Target, a phasin family protein from Alkalimarinus: MNDNLIENLTAQATSFYGPMGKINALMVSNIEKVAEFQLGAVKSYAELAMKQWKQVAEIRDIDGLKDFGASQSDVASELSQKIVEDMKALGEMGMEFKSQVEEIVAEAKNPKEETKEAPKAKAKPAAAKADAKA
Starting binder, an 83-residue minibinder: SRSERLAEIQKEEQEILEKLKAEKRKIEDKIRKRIEEAEKKGGGDDDSKIKVPILKYLLIVMRITVKVIVAAVQFWNSPFNPQ

This is the structural model for those sequences.
Amino acid sequence: MNDNLIENLTAQATSFYGPMGKINALMVSNIEKVAEFQLGAVKSYAELAMKQWKQVAEIRDIDGLKDFGASQSDVASELSQKIVEDMKALGEMGMEFKSQVEEIVAEAKNPKEETKEAPKAKAKPAAAKADAKA
Amino acid sequence: SRSERLAEIQKEEQEILEKLKAEKRKIEDKIRKRIEEAEKKGGGDDDSKIKVPILKYLLIVMRITVKVIVAAVQFWNSPFNPQ
Repeated sequence: MNDNLIENLTAQATSFYGPMGKINALMVSNIEKVAEFQLGAVKSYAELAMKQWKQVAEIRDIDGLKDFGASQSDVASELSQKIVEDMKALGEMGMEFKSQVEEIVAEAKNPKEETKEAPKAKAKPAAAKADAKA
Repeated sequence: SRSERLAEIQKEEQEILEKLKAEKRKIEDKIRKRIEEAEKKGGGDDDSKIKVPILKYLLIVMRITVKVIVAAVQFWNSPFNPQ
């Protein structure tokens, strides 16, 4: 087996695993980001539920029931606002993830775009040598 | 590290769920005692007739709330196990 064959196999493996490694790191980072968000949301919704249960448990007469009912418009507003904010935050996280994946895929299609290498212009001055290794 | 943080988050989620379940049990017990007391007095006053159905409805809502929150956490922790 000659050195050219080994170099070709090595280049193929590197080209294949490079983008996969970047996407895997991105997925891990996004999973953590969504998990942090989920933790905050679970905590907020659980605390609201427990607060409502405690208020209902304190109702002892009709006046207490009226007070509880009067507070429910504020609770509904707060909950609705939290849901809208949570959906917006999830949407932003999804769009950011999509953009980052698109960047990695674009890099994989044009691996030499960032280095501006010049395989097409090897006769050019050595000042463009950063592209010589491609 | 990130793997450590994910484990911490899962642990914090489980702690929140256990707190939620414990609080549910405490308040359910209080509500059941109030229902029993109201029905034992004969239930002849208007206050008991209004409160008891509301309290019974609340017991159902509390159970559903816990089930929904637990299911959401379980779904998140098991991304390839949809049911």

Phasins are best known as proteins that coat bacterial storage granules of polyhydroxyalkanoate. The site here is a long helical stretch of the target from Val28 to Ala57, a short loop (Ile59, Arg60, Asp61), and the start of another helix with Ile62 and Leu65. Much of it is greasy: Ile31, Leu39, Val42, Ala46, Met50 and Trp53 offer nonpolar surface, while Glu32, Glu36, Lys43, Lys54 and Arg60 add charge.

The binder answers with two helices. On helix 1, Arg2 and Arg5 form salt bridges with target Glu32 and Glu36, Ile9 sits against Ala35, Glu36 and Leu39, and Leu20 meets Ala46, Met50 and Trp53. On helix 2, Ile50, Lys51 and Ile54 face the loop and the residues just after it, Met62, Thr65 and Val66 surround Trp53, and Trp76 lies near Gln38. Every structure and every outcome below is computed by a model that scores predicted interfaces; nothing has been measured. Each step is compared with the reference, the best design so far.

The first step combines three helix 2 mutations: Ile50→Glu, Lys51→Leu and Phe80→Tyr. Predicted binding is stronger, so the triple mutant becomes the reference. Glu50 still touches target Ile62. Lys51 had bonded to the backbone of Arg60; Leu51 gives that up and reaches Ile62 and Leu65 instead. Tyr80 meets Ile31, where Phe80 had no lasting contact. Leucine's nonpolar side chain probably suits Ile62 and Leu65, but the three effects cannot be separated.

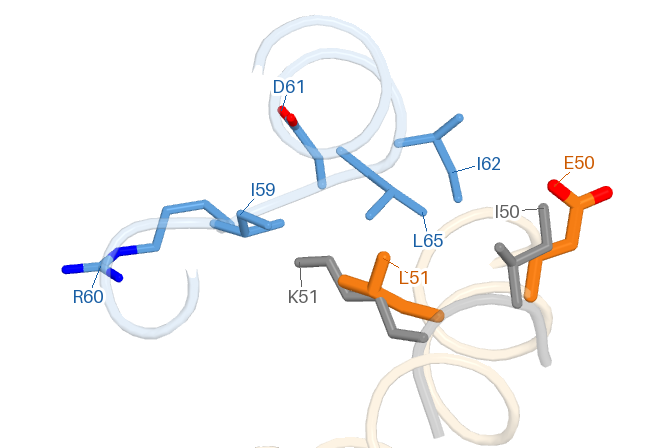
Lys51→Leu and Ile50→Glu near target Ile59, Arg60, Asp61, Ile62 and Leu65, with the old side chains gray, the new ones orange and the target blue. The close-ups each come from a single predicted structure, whose polar contacts are dashed; only those that persist from model to model count as bonds in the text.

The next step tests Ile16→Val, midway along helix 1. The mutation is predicted to be tolerated, with no clear change, and the reference stays. Ile16 rests against target Lys43; Val16 touches Lys43 and Val42. The two side chains are both nonpolar and differ little in size, which probably explains the similar result.

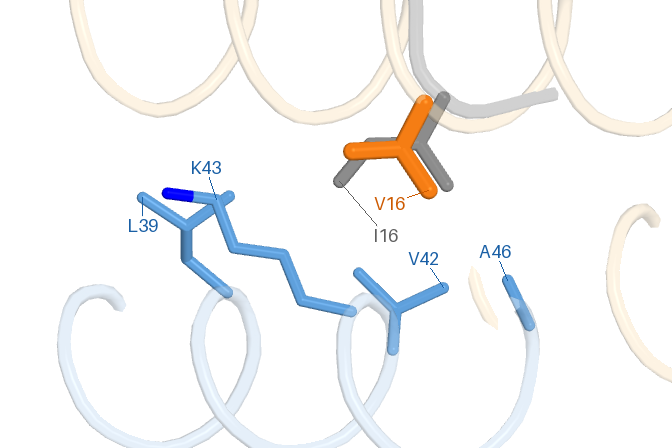
Ile16→Val beside target Leu39, Val42, Lys43 and Ala46.

The same position now receives Ile16→Ser. This is predicted to destabilize the complex, and the mutation is not kept. Ser16 makes only slight contact with target Val42 and Lys43. Elsewhere, Tyr80 loses Ile31, and binder Asp47 comes close to Asp61, which has the same charge. Serine is smaller and more polar than isoleucine, so it likely covers this patch less well.

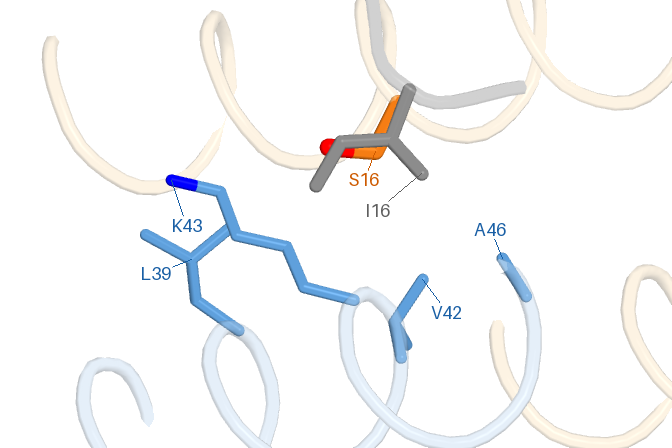
Ile16→Ser beside target Leu39, Val42, Lys43 and Ala46.

Three mutations come together in this step: Glu12→Lys and Arg34→Gln on helix 1, and Asp47→Ala at the start of helix 2. Predicted binding is about level with the reference, which is retained. Lys12 keeps the contact with target Leu39. Arg34 bonds to the backbone of Ala57 and Ile59 while lying near the like-charged Arg60; Gln34 keeps only the Ala57 bond. Ala47 has just a faint touch on Ile62. Losing a bond while easing a charge clash may roughly balance out at position 34, though the step does not isolate it.

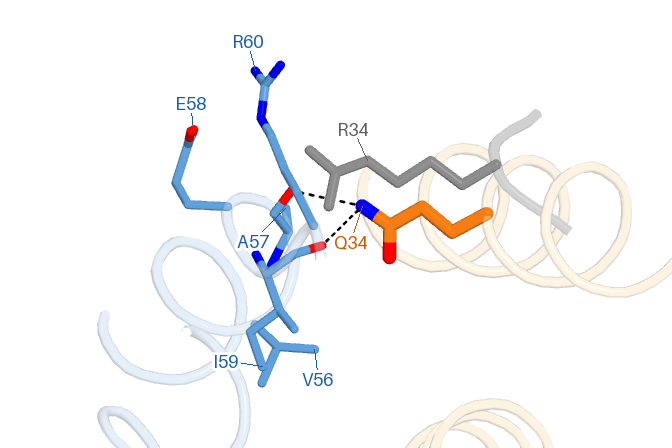
Arg34→Gln near target Val56, Ala57, Glu58, Ile59 and Arg60.

Near the end of helix 2, the mutation is Trp76→Lys. The model sees little difference, and the reference does not change. Trp76 touches target Gln38 and Val42, whereas Lys76 keeps Gln38 alone. Lysine can sit comfortably beside polar Gln38, which may be why the large aromatic ring is not missed.

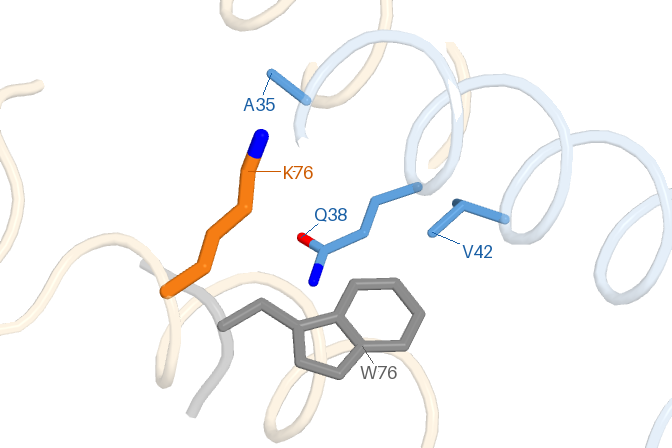
Trp76→Lys beside target Ala35, Gln38 and Val42.

Helix 1 then takes Glu12→Arg, Glu13→His and Lys19→Gln together. The result is a predicted loss, and the set is dropped. Arg12 still meets target Leu39. His13 even gains, touching Gln38, Leu39 and Val42 and bonding to the backbone of Leu39. Gln19, however, nearly loses the contact that Lys19 has with Met50. That loss may contribute, but the contacts do not settle which mutation is responsible.

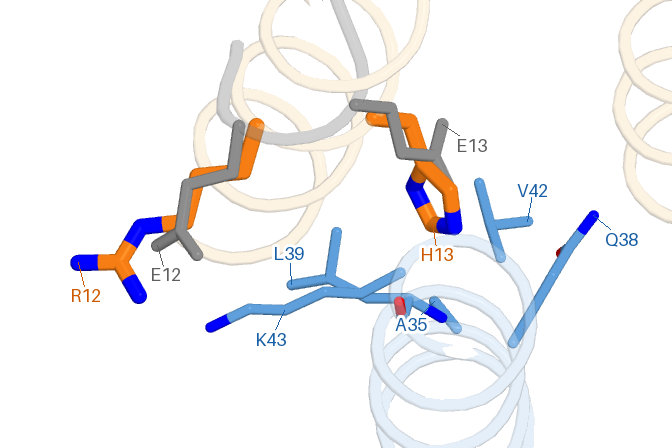
Glu13→His and Glu12→Arg near target Ala35, Gln38, Leu39, Val42 and Lys43.

Another helix 1 trio follows: Arg2→Asp, Ile9→Val and Glu12→Asn. Predicted binding is weaker, and the reference stands. Val9 keeps all of Ile9's partners (Ala35, Glu36 and Leu39), and Asn12 keeps Leu39. The visible change is at position 2, where Arg2 pairs with target Glu32 and touches Val28, while Asp2 sits near Glu32 with the same negative charge. Repulsion there is a plausible cause, though the mutations were not tried apart.

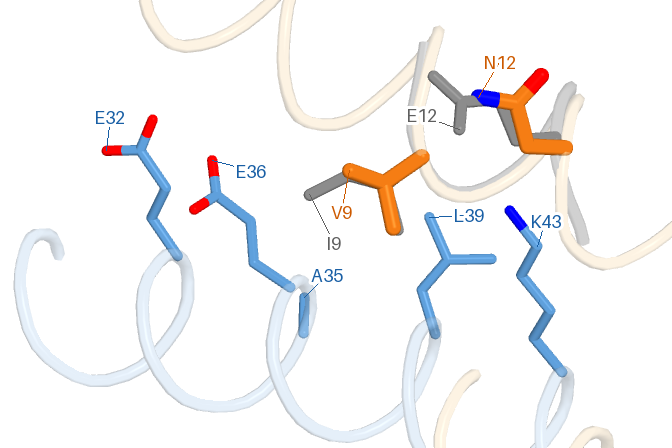
Ile9→Val and Glu12→Asn near target Glu32, Ala35, Glu36, Leu39 and Lys43.

At the start of helix 2, this step makes Asp47→Gln alone. It is predicted to be neutral, and the reference is unchanged. Asp47 rests on target Ile62; Gln47 only grazes it. Both side chains are polar, and a nonpolar partner such as Ile62 probably gains little from either.

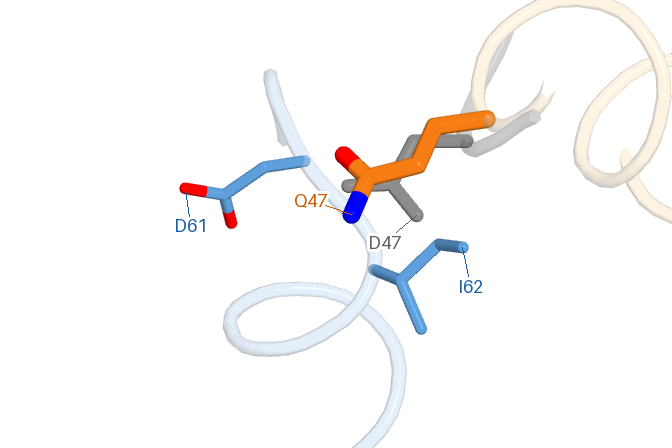
Asp47→Gln beside target Asp61 and Ile62.

Arg2→Asp returns, now with Leu6→Gly and Glu13→Arg, all on helix 1. The combination is predicted to be damaging and is set aside. Asp2 loses the salt bridge to target Glu32, Gly6 loses Leu6's contact with Glu32, and Arg13 has only weak contact around Leu39. Tyr80 on helix 2 also leaves Ile31. Glycine has no side chain to offer, so a loss at position 6 is likely, but its share of the result is unknown.

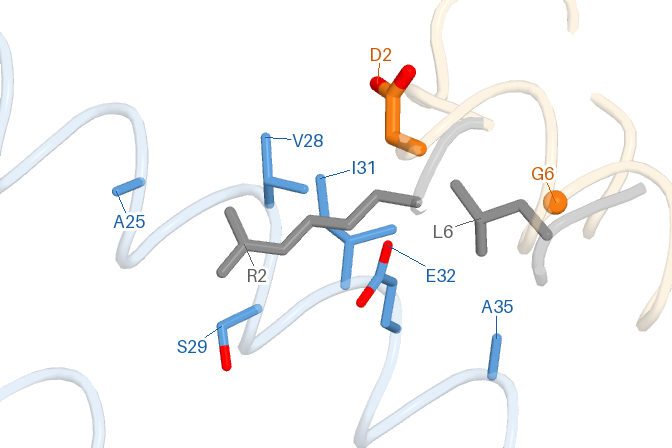
Arg2→Asp and Leu6→Gly near target Ala25, Val28, Ser29, Ile31, Glu32 and Ala35.

Leu20→Phe tests a larger side chain in the middle of helix 1. The model predicts weaker binding, and Leu20 is kept. Phe20 holds all of Leu20's partners (Ala46, Met50 and Trp53) and adds Ala49, while Trp76 gains a hydrogen bond to Gln38. In exchange, Lys19 loses Met50 and Ile27 loses Ala57. The bulkier ring may be displacing its neighbours on the helix.

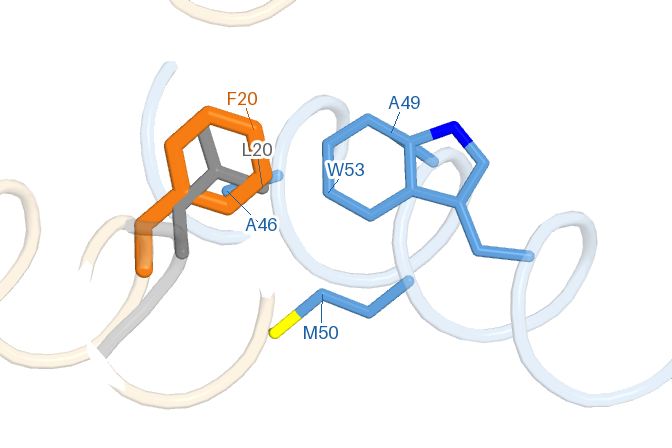
Leu20→Phe beside target Ala46, Ala49, Met50 and Trp53.

Position 47 comes up again, as Asp47→Ile. Predicted binding hardly moves, so the reference carries on. Asp47 touches target Ile62, whereas Ile47 turns up against Arg60. Trading one modest contact for another, with a nonpolar side chain now beside a charged one, fits the lack of a clear gain.

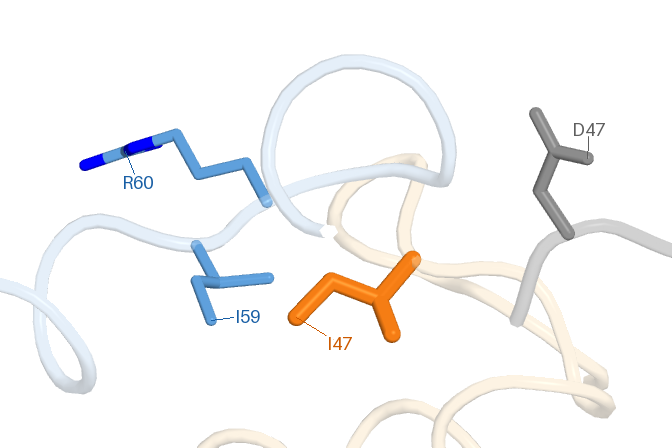
Asp47→Ile near target Ile59 and Arg60, with the old binder laid onto the new pose.

The next combination spans helix 1: Arg2→His, Leu6→Pro and Glu23→Pro. It brings a large predicted loss, and the reference is kept. His2 loses target Val28 and Glu32, Pro6 has little hold on Glu32, and Pro23 keeps Met50 but not Trp53. Contacts made by Lys19, Ile27 and Leu51 also disappear, despite small gains by Ile16 and Ile31. Proline fits poorly inside a helix, so the two prolines probably disturb more than their own positions.

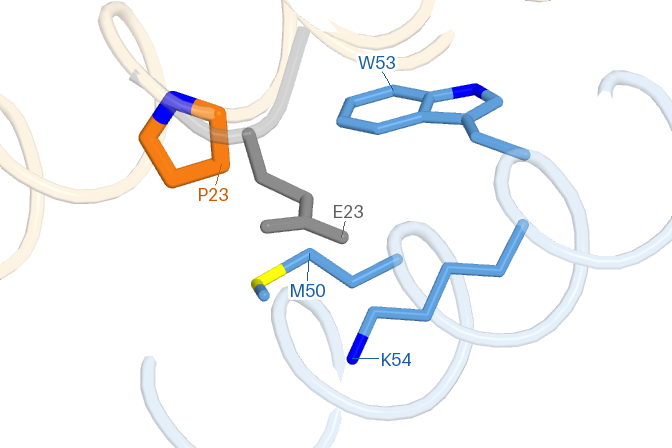
Glu23→Pro beside target Met50, Trp53 and Lys54.

On helix 2, the mutation is Ile69→Phe. It is predicted to stabilize the complex, a plain gain, and Phe69 joins the reference. Ile69 makes only loose contact with target Val42, Tyr45 and Ala46. Phe69 settles against Tyr45, Ala46 and Ala49, and Ile16 also picks up Val42. The larger aromatic side chain likely covers nonpolar surface that isoleucine leaves exposed.

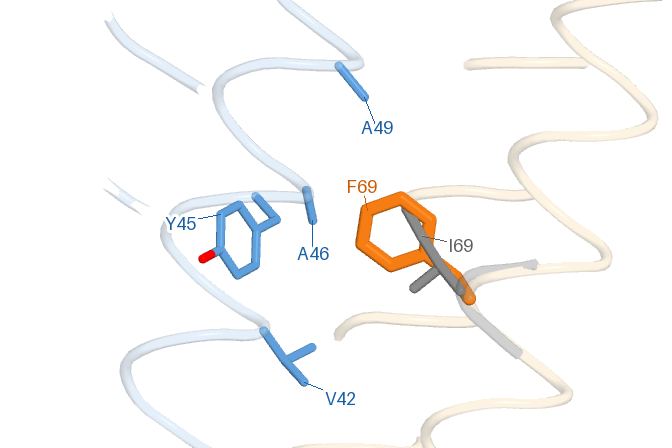
Ile69→Phe beside target Val42, Tyr45, Ala46 and Ala49.

With Phe69 in place, Ile27→Val trims a side chain toward the end of helix 1. The computed result is essentially even, and Ile27 remains. Both residues touch target Trp53 and Ala57. Valine is slightly smaller but equally nonpolar, in keeping with the unchanged contacts.

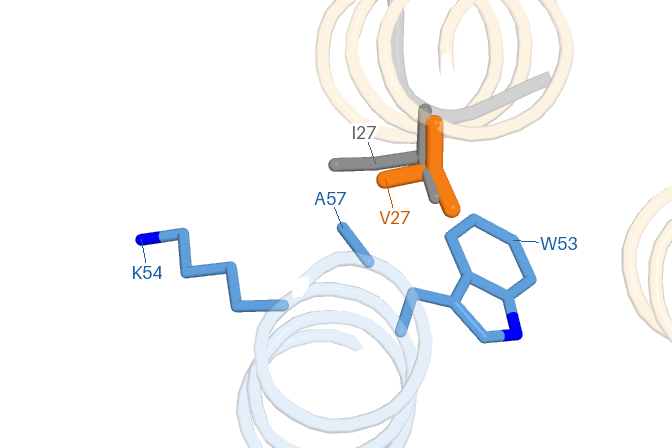
Ile27→Val beside target Trp53, Lys54 and Ala57.

Also on helix 1, Lys24→Met swaps a charged side chain for a nonpolar one. The predicted effect is a loss, and Lys24 stays. Met24 still touches target Trp53, and Val61 now reaches it too, but Leu20 and Glu23 let go of Trp53 and Lys19 lets go of Met50. The cost seems to fall on the neighbours rather than on position 24 itself; the contacts do not show why.

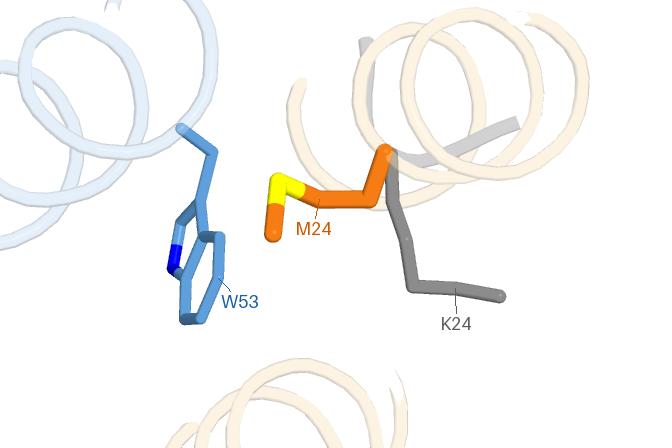
Lys24→Met beside target Trp53.

One more step joins Ile16→Thr on helix 1 with Ile54→Leu and Met62→Ser on helix 2. Predicted binding is much weaker, and none of the three is adopted. Thr16 keeps target Lys43 but loses Val42. Leu54 still meets Leu65, and Ser62 still meets Trp53. Glu23, Ile31 and Leu51 lose contacts with Trp53, Val56 and Leu65. Two of the mutations put smaller, more polar side chains against a largely nonpolar surface, a likely but unisolated cause.

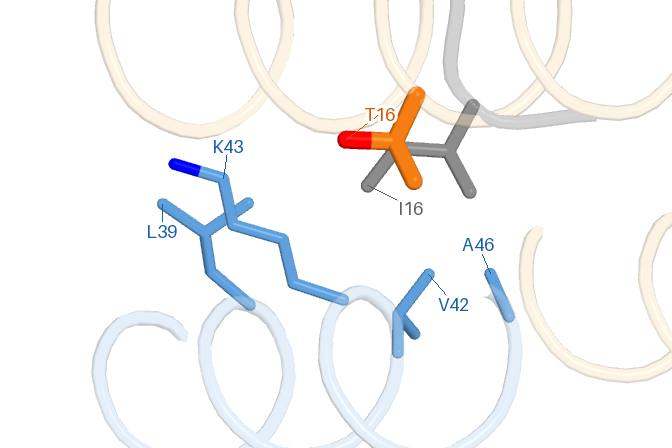
Ile16→Thr beside target Leu39, Val42, Lys43 and Ala46.

The best design is therefore the reference carrying Ile50→Glu, Lys51→Leu, Ile69→Phe and Phe80→Tyr, with predicted binding far stronger than the starting binder's.

Final binder: SRSERLAEIQKEEQEILEKLKAEKRKIEDKIRKRIEEAEKKGGGDDDSKELVPILKYLLIVMRITVKVFVAAVQFWNSPYNPQ

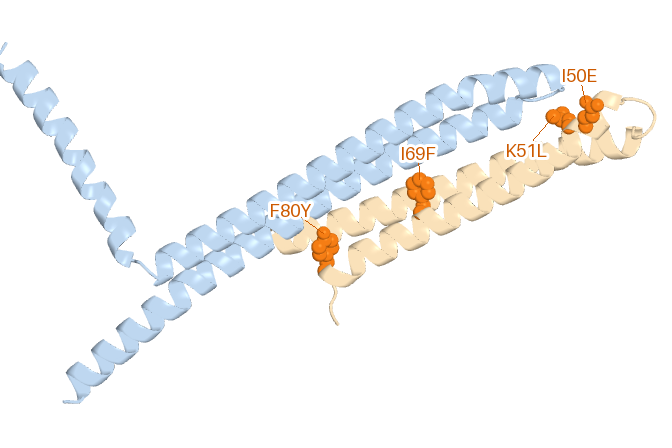
The whole final complex, with the target pale blue, the binder pale orange and the side chains that differ from the start shown as orange spheres.

What this target wants, according to the predictions, is a nonpolar strip framed by well-placed charge. Around target Ala46, Met50 and Trp53, position 20 favors leucine over phenylalanine, and position 27 accepts isoleucine or valine. Position 16 also accepts either of those two; serine is predicted to be worse, and threonine appears only in a combination that fares badly. Position 69 favors phenylalanine against Tyr45, Ala46 and Ala49. More bulk therefore helps at one place and hurts at another, depending on the room available.

Near Ile62 and Leu65, leucine at position 51 looks favorable, although it arrived with Glu50 and Tyr80. Position 47 is forgiving, and position 76 does not need its tryptophan. Lysine is the better choice at position 24, for reasons the contacts leave open.

At the front of helix 1, a positive charge at position 2 suits target Glu32. Every combination that removes it is predicted to be weaker, though never with that mutation alone. The same caution applies to keeping Leu6, Lys19 and Met62. The predictions favor avoiding an acidic residue beside Glu32, proline within helix 1, and small polar side chains against the nonpolar strip.